Mutational analysis of a nanobody designed against a Mycolicibacterium phosphotransferase-like protein

The target was a phosphotransferase-like protein from Mycolicibacterium.

Target sequence, possibly a single domain: MTESAAPGRVVLLNGVSSSGKSTIARQLLADFETPWFHMGVDMIGAMRAERQTHDLDGVGLRHVLRRTRAGFHRAVAGMALAGNDIVMDHV

Starting nanobody, numbered sequentially along the chain: QVQLQESGGGLVQAGGSLRLSCAASGSISNAPYYGWYRQAPGKEREFVAGITKRGRTNYADSVKGRFTISRDNAKNTVYLQMNSLKPEDTAVYYCAVLVLRREGPSGPIYILEMYWGQGTQVTVSS

This is the structural model for those sequences.
Amino acid sequence: MTESAAPGRVVLLNGVSSSGKSTIARQLLADFETPWFHMGVDMIGAMRAERQTHDLDGVGLRHVLRRTRAGFHRAVAGMALAGNDIVMDHV
Amino acid sequence: QVQLQESGGGLVQAGGSLRLSCAASGSISNAPYYGWYRQAPGKEREFVAGITKRGRTNYADSVKGRFTISRDNAKNTVYLQMNSLKPEDTAVYYCAVLVLRREGPSGPIYILEMYWGQGTQVTVSS
Repeated sequence: MTESAAPGRVVLLNGVSSSGKSTIARQLLADFETPWFHMGVDMIGAMRAERQTHDLDGVGLRHVLRRTRAGFHRAVAGMALAGNDIVMDHV
Repeated sequence: QVQLQESGGGLVQAGGSLRLSCAASGSISNAPYYGWYRQAPGKEREFVAGITKRGRTNYADSVKGRFTISRDNAKNTVYLQMNSLKPEDTAVYYCAVLVLRREGPSGPIYILEMYWGQGTQVTVSS
């Protein structure tokens, strides 16, 4: 049985180029005094089966990407509600 | 409102040095991150150097040992000392700052927004 802790903070990185987001997130995490998570939507996409995704047509791919983004946002919310602090990025 | 003004660019011979400065204006207090990026003709903008609030630095492999980033929090200014310049360093150099914005929806969501300068040209001739 676990009672809710106070919700963690979610910090959204905005306006950062895709090539720099991971580097900035890693440095911010190293700069904080307490443990934070970096959660990026591309990390979730990397968990998806590669061949089956590649084989989708445009309609199928759009649906999968939409569901992935929606699920990612719910995952971030769940982590934060448990009291975790998160640096988040998405496209 | 945040504005960035780069200075210190110019033409220099290979092996030479330049020091770029970037003054940030507006309501900025101890920004969590400053960065320098560059864009050569026909290439994508690439990371050069970054510095955090506590002074942690990171560099692109191509500039390690030659470039040094530093910041002066009292002046809201970030610097890039560029030594041993090569023709491959020729690019427009952009300063960037992450600023905390509280424009998100109700609740514990915060936005770190990156603001960009207009760029300063660095040209390294053989």

All structures and binding outcomes described here were computed rather than measured.

The first variant, Y110H in the nanobody's CDR3, left predicted binding about unchanged and was not kept. Histidine lost the tyrosine's packing against target R9 but preserved the backbone hydrogen bonds to V10 and L12, which require no particular side chain.

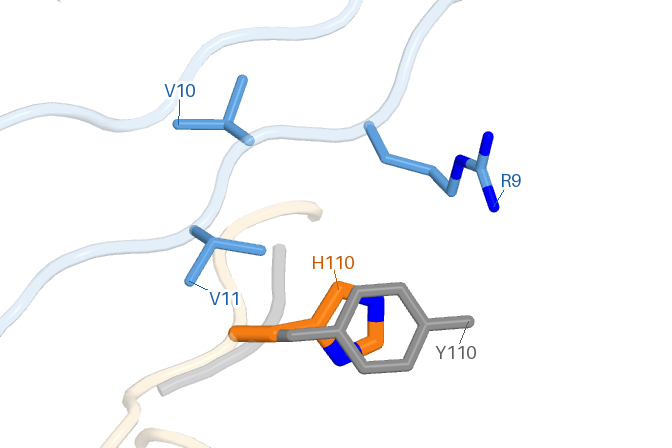
Y110H beside target R9, V10 and V11, with the old side chain in gray, the new one in orange and target residues in blue. The close-ups each come from a single predicted structure, whose polar contacts are dashed; only those that persist from model to model count as bonds in the text.

T52S, in CDR2, ranked higher than the starting design and was carried forward. Serine, which lacks threonine's methyl group, kept the hydrogen bond to target D31 but no longer packed against Q27 or D31. Framework Y37 gained contact with target S17, and framework F47 with S19 and G20, so the smaller residue may have let the nanobody settle differently.

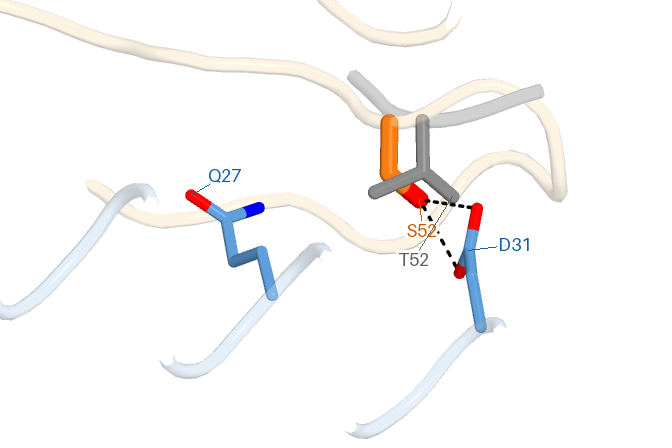
T52S with target Q27 and D31.

P32I/R101H/L112D, spanning CDR1 and CDR3, gave a large predicted loss and was discarded. No reliable complex could be modelled. Binder P32 and R101 had only grazed the target, whereas L112 had rested against target V11 and L13. A charge on that hydrophobic surface was a plausible cause, although L112D was not tested alone.

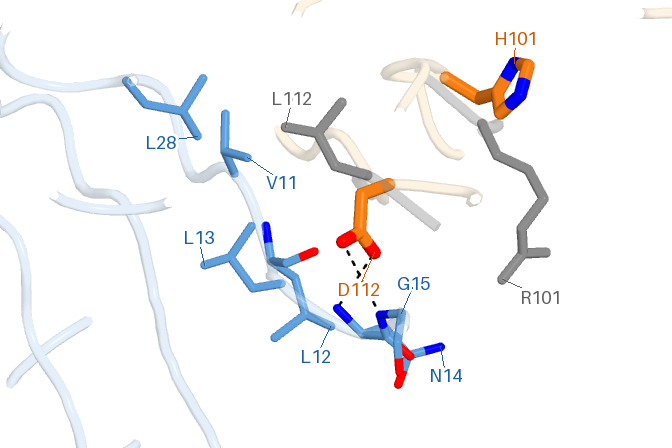
L112D and R101H with target V11 to G15 and L28.

Y110T ranked level with the best design so far and was not adopted. Threonine gave up contact with target R9 while still touching V11 and pairing with the backbone of V10 and L12.

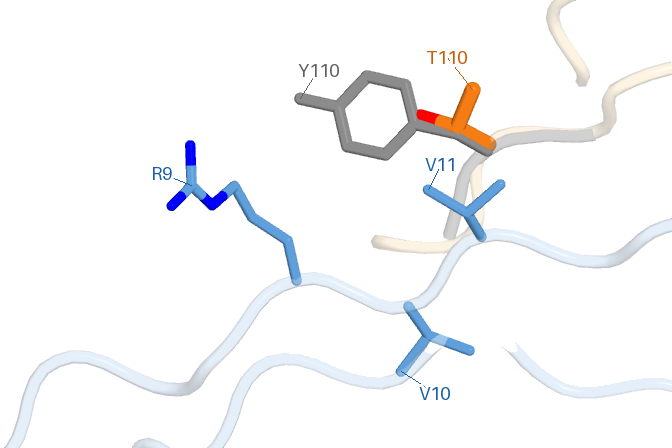
Y110T beside target R9, V10 and V11.

Y110F was neither favored nor disfavored by the calculation and was set aside. Phenylalanine retained the backbone bonds and packed against target R9, though not V11, suggesting that the tyrosine hydroxyl was dispensable.

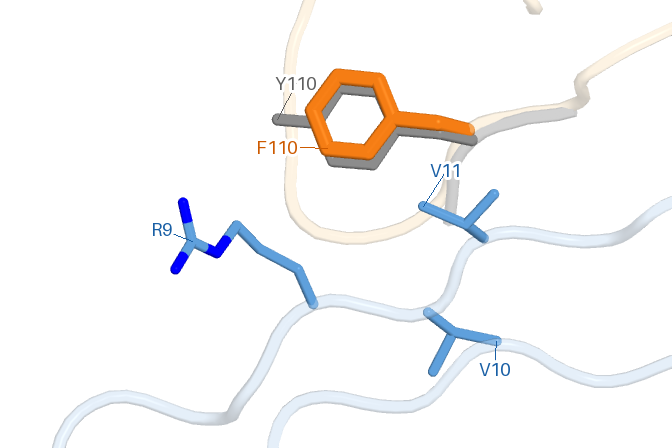
Y110F beside target R9, V10 and V11.

Y110H, now on the T52S background, again made little difference to predicted binding, and tyrosine stayed. Packing against both target R9 and V11 disappeared. The backbone bonds survived in all these substitutions and probably mattered more than the side chain.

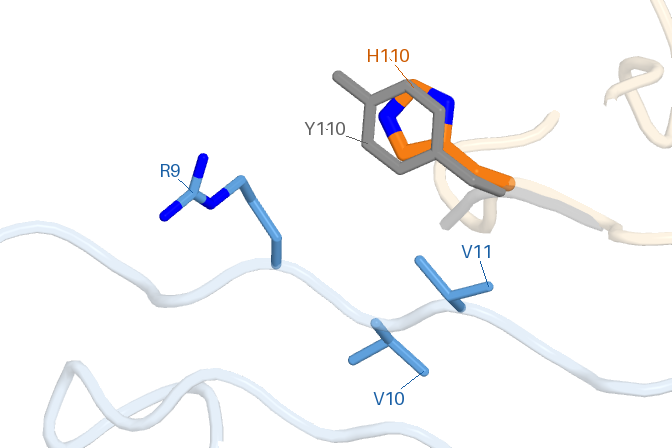
Y110H with target R9, V10 and V11.

With P108G in CDR3, the modelled interaction was about as strong as before, and the mutation was dropped. Glycine made the same backbone hydrogen bond to target V10, so proline's rigidity appeared unnecessary.

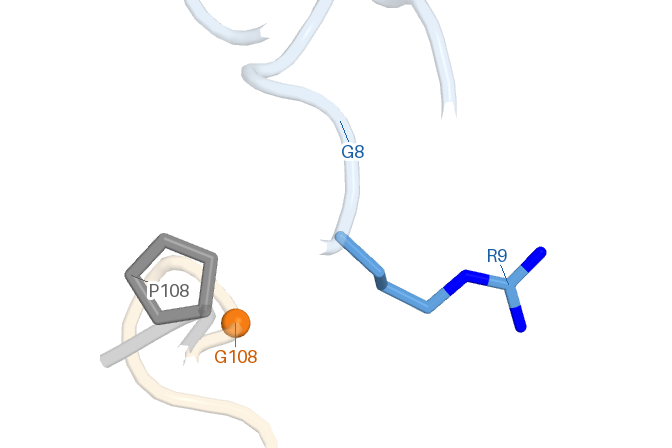
P108G near target G8 and R9.

Y33W, in CDR1, improved predicted binding and joined T52S in the best design so far. Like tyrosine, tryptophan lay against I24 and Q27 of the target helix, and it added a hydrogen bond to Q27. Framework Y37 also gained packing and a hydrogen bond at target S19, and framework F47 reached target T23. The indole's broad face and NH donor may have suited this partly hydrophobic, partly polar surface.

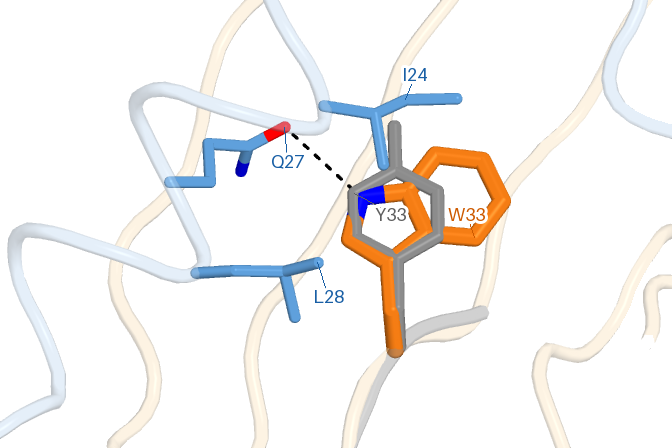
Y33W with target I24, Q27 and L28.

L112A ranked about the same and was not retained. Alanine kept the backbone bonds to target L12 and N14 and contact with L13, but lost V11. Binder L100 came into contact with V11 instead, perhaps compensating for the shorter side chain.

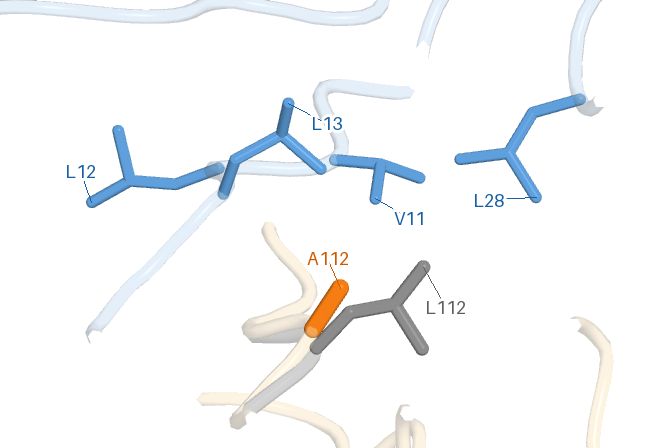
L112A with target V11, L12, L13 and L28.

R56N, in CDR2, produced no clear predicted gain or loss, and arginine stayed. Asparagine lost the salt bridge to target D31 and the packing and hydrogen bond at A30, leaving only its backbone bond to Q27. The arginine's contacts thus seemed to offer little net benefit.

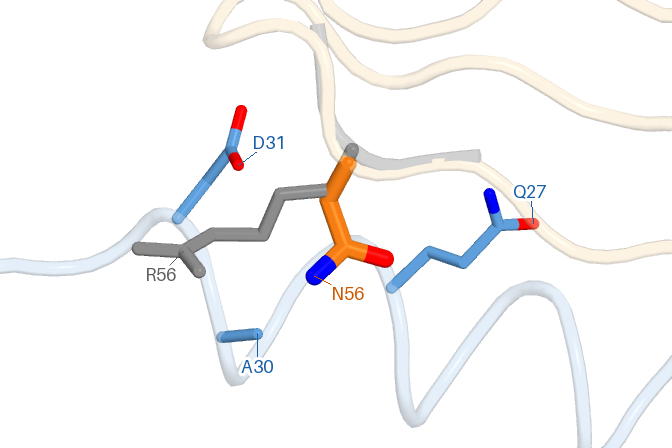
R56N with target Q27, A30 and D31.

M114Q, in CDR3, weakened the modelled interaction and was rejected. Glutamine preserved the backbone bond to target N14 and packing on V16, and traded contact with G15 for a hydrogen bond to the S17 backbone. Binder Y37 also lost target S19, and binder W33 its packing against Q27. This loop may be better served by methionine's nonpolar chain than by an extra polar contact.

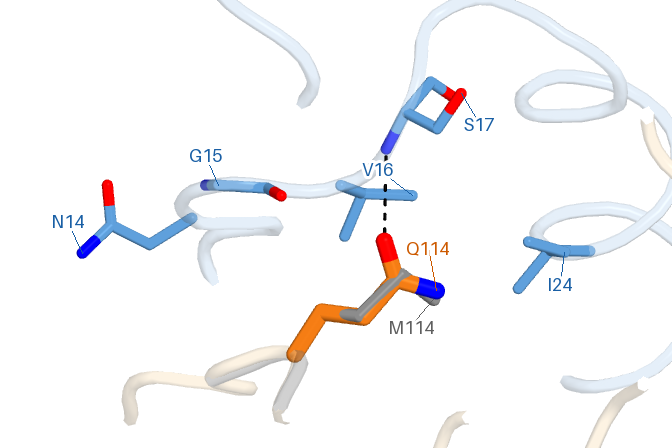
M114Q with target N14 to S17 and I24.

R54K/R56N/N58A/P108R was favored by the calculation, and all four mutations were carried forward. In CDR2, K54 maintained the salt bridge to target E33 and hydrogen bonding to D31, N56 replaced the salt bridge to D31 with a hydrogen bond, and A58 touched Q27 but no longer T23. In CDR3, R108 kept the backbone bond to target V10 and added packing against P7. R56N alone had been neutral, so the gain presumably depended on the other mutations or on the combination.

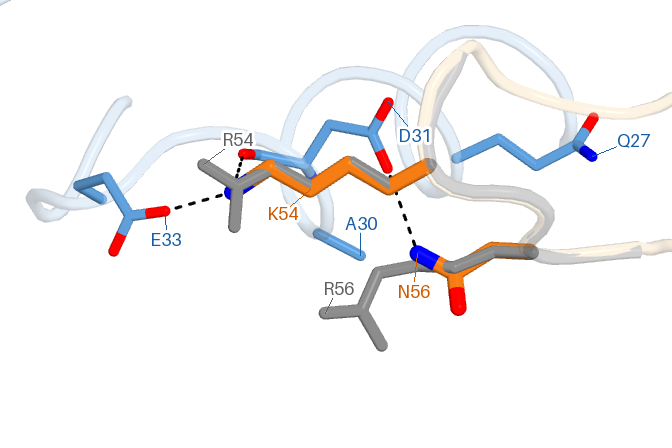
R54K and R56N with target Q27, A30, D31 and E33.

K54E/T57S/L98A/L112H ranked far lower, yielded no dependable binding geometry and was discarded. K54E reversed a charge next to the acidic target residues D31 and E33, and L112H put a polar ring where leucine had met V11, L13 and L28. Either could have been costly. Binder T57 and L98 had made only marginal contact, but their mutations could not be ruled out.

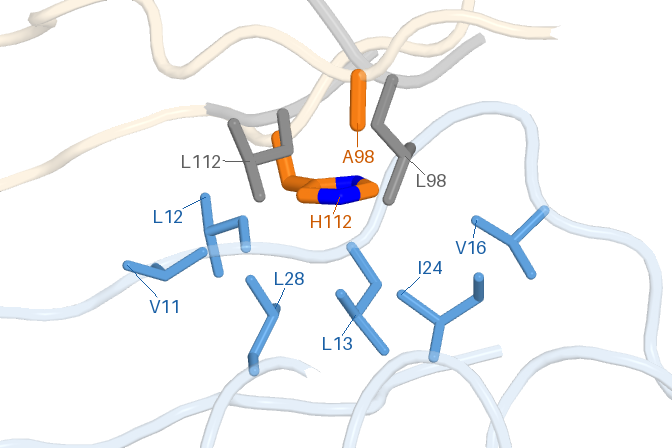
L112H and L98A with target V11 to L13, V16, I24 and L28.

L100A/Y110F/L112F, all in CDR3, gave a predicted gain and became the best design so far. The phenylalanines kept their predecessors' backbone bonds and packing partners, target R9 and V11 for F110 and target V11, L13 and L28 for F112. Binder position 100 had no consistent contact before or after, while R108 gained packing against target R9. F112 may have filled the hydrophobic patch more fully, but the nearly identical contacts did not establish a cause.

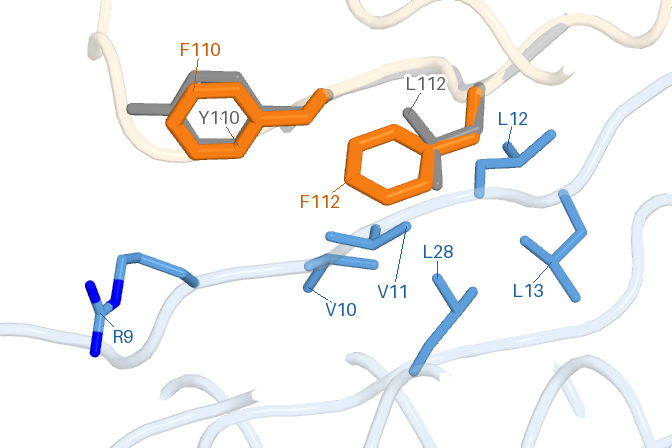
L112F and Y110F with target R9 to L13 and L28.

R108Q left predicted binding essentially unchanged and was not kept. Glutamine lost packing against target P7 and R9 but retained hydrogen bonds to the P7 and V10 backbones, suggesting that a positive charge was not needed here.

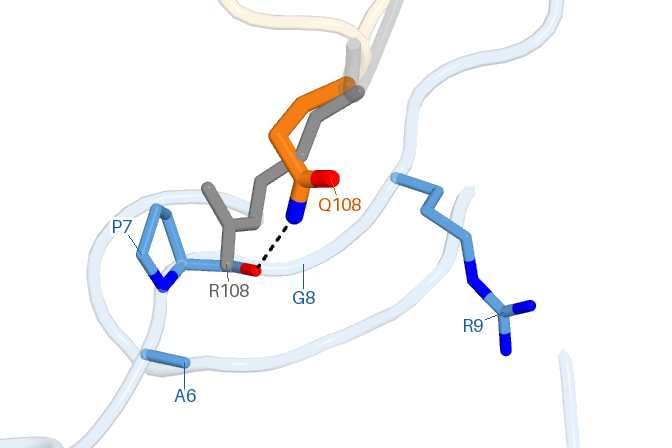
R108Q near target A6 to R9.

P32L/F110W/I111V/F112W was strongly disfavored by the calculation and was rejected. Binder W110 lost packing against target R9 and the backbone bond to V10, and binder R108 lost its hydrogen bond to P7. W112 reached further, to target F32 and V87, while binder L32 and V111 kept their predecessors' contacts. The bulky tryptophans may have distorted the strand pairing despite the added packing, although no mutation was isolated.

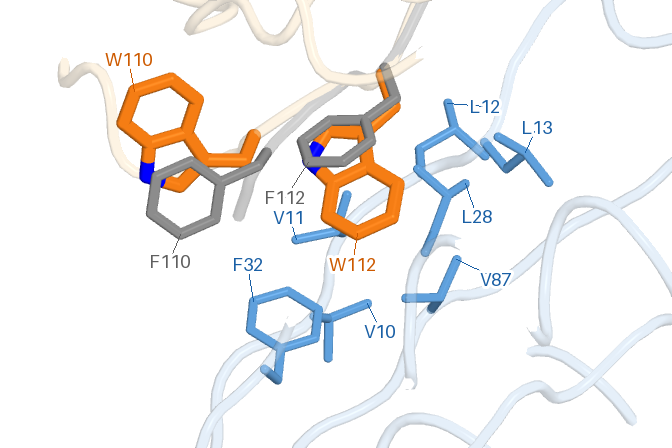
F112W and F110W with target V10 to L13, L28, F32 and V87.

N56H/A58N/E113I reduced predicted binding and was dropped. In CDR2, H56 added contact with target A30, and N58 with T23. In CDR3, isoleucine could not reproduce the glutamate's hydrogen bond to target N14 and scarcely reached that residue. This loss may have outweighed the new packing, but the three effects could not be separated.

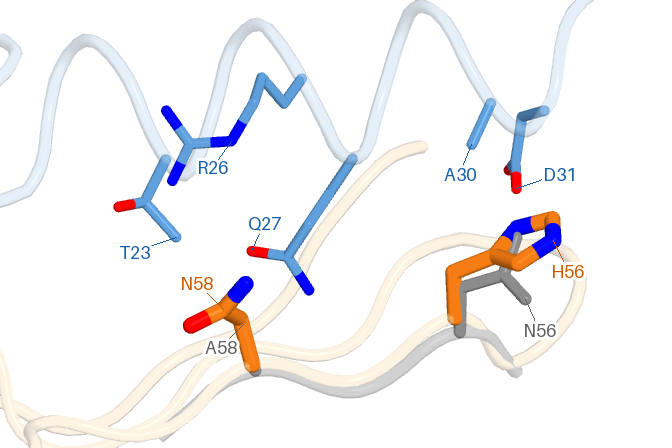
N56H and A58N with target T23, R26, Q27, A30 and D31.

K53G, in CDR2, ranked alongside the best design so far and was not adopted. This position bonded to target D31 through its backbone, which glycine also did.

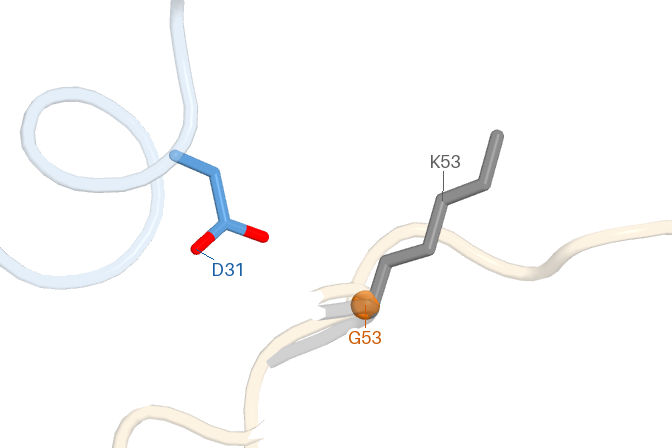
K53G beside target D31.

S52G had no appreciable effect on predicted binding, and serine was retained. Removing the hydroxyl eliminated its hydrogen bond to target D31, and the backbone of binder K54 also lost its bond to D31. New hydrogen bonding and packing between binder N56 and target Q27 may have made up the difference.

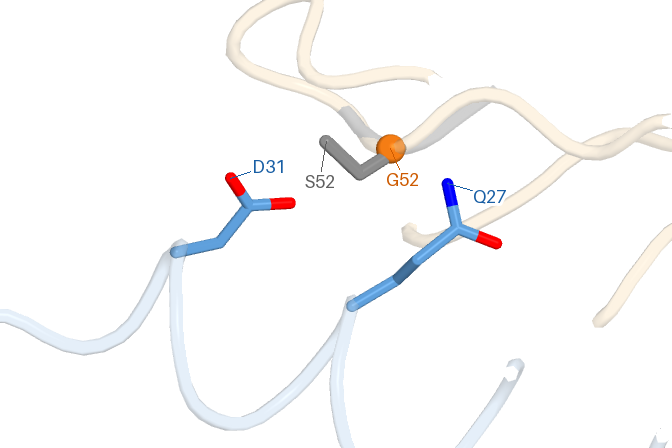
S52G with target Q27 and D31.

The best design overall carried Y33W/T52S/R54K/R56N/N58A/L100A/P108R/Y110F/L112F. It ranked far higher than the starting nanobody, and its interface was predicted with confidence.

Final sequence: QVQLQESGGGLVQAGGSLRLSCAASGSISNAPWYGWYRQAPGKEREFVAGISKKGNTAYADSVKGRFTISRDNAKNTVYLQMNSLKPEDTAVYYCAVLVARREGPSGRIFIFEMYWGQGTQVTVSS

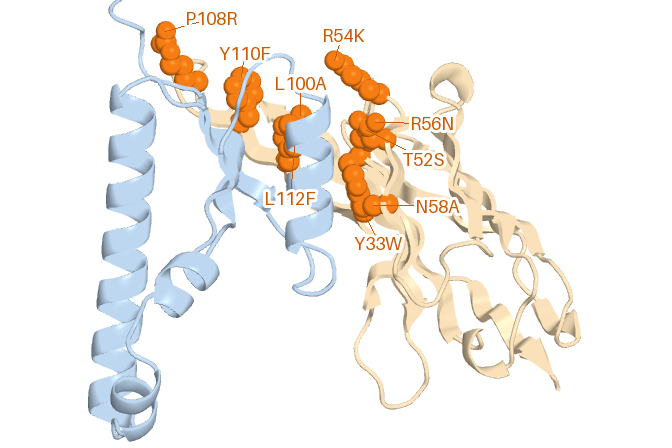
The final complex, with the target in pale blue, the nanobody in pale orange and side chains that differ from the start as orange spheres.

Overall, the predictions favored a binder whose CDR3 positions 108, 110, 112 and 114 paired through their backbones with V10, L12 and N14 of the target strand. Binder positions 108 and 110 accepted varied side chains. Position 112 suited a nonpolar one, with alanine and leucine comparable and phenylalanine present in the best design. Methionine was preferred to glutamine at 114, and E113 supplied a polar partner for target N14.

Along the target helix, the predictions favored tryptophan at binder position 33 against I24 and Q27, and a small residue, serine or glycine, at 52. Every retained design had a basic residue at 54 facing target D31 and E33, and in the best design framework Y37 and F47 covered target S17, S19, G20 and T23. The changes to avoid, inferred only from combined mutations, were charged or polar residues at 112, an acid at 54, loss of hydrogen bonding at 113, and tryptophans at both 110 and 112.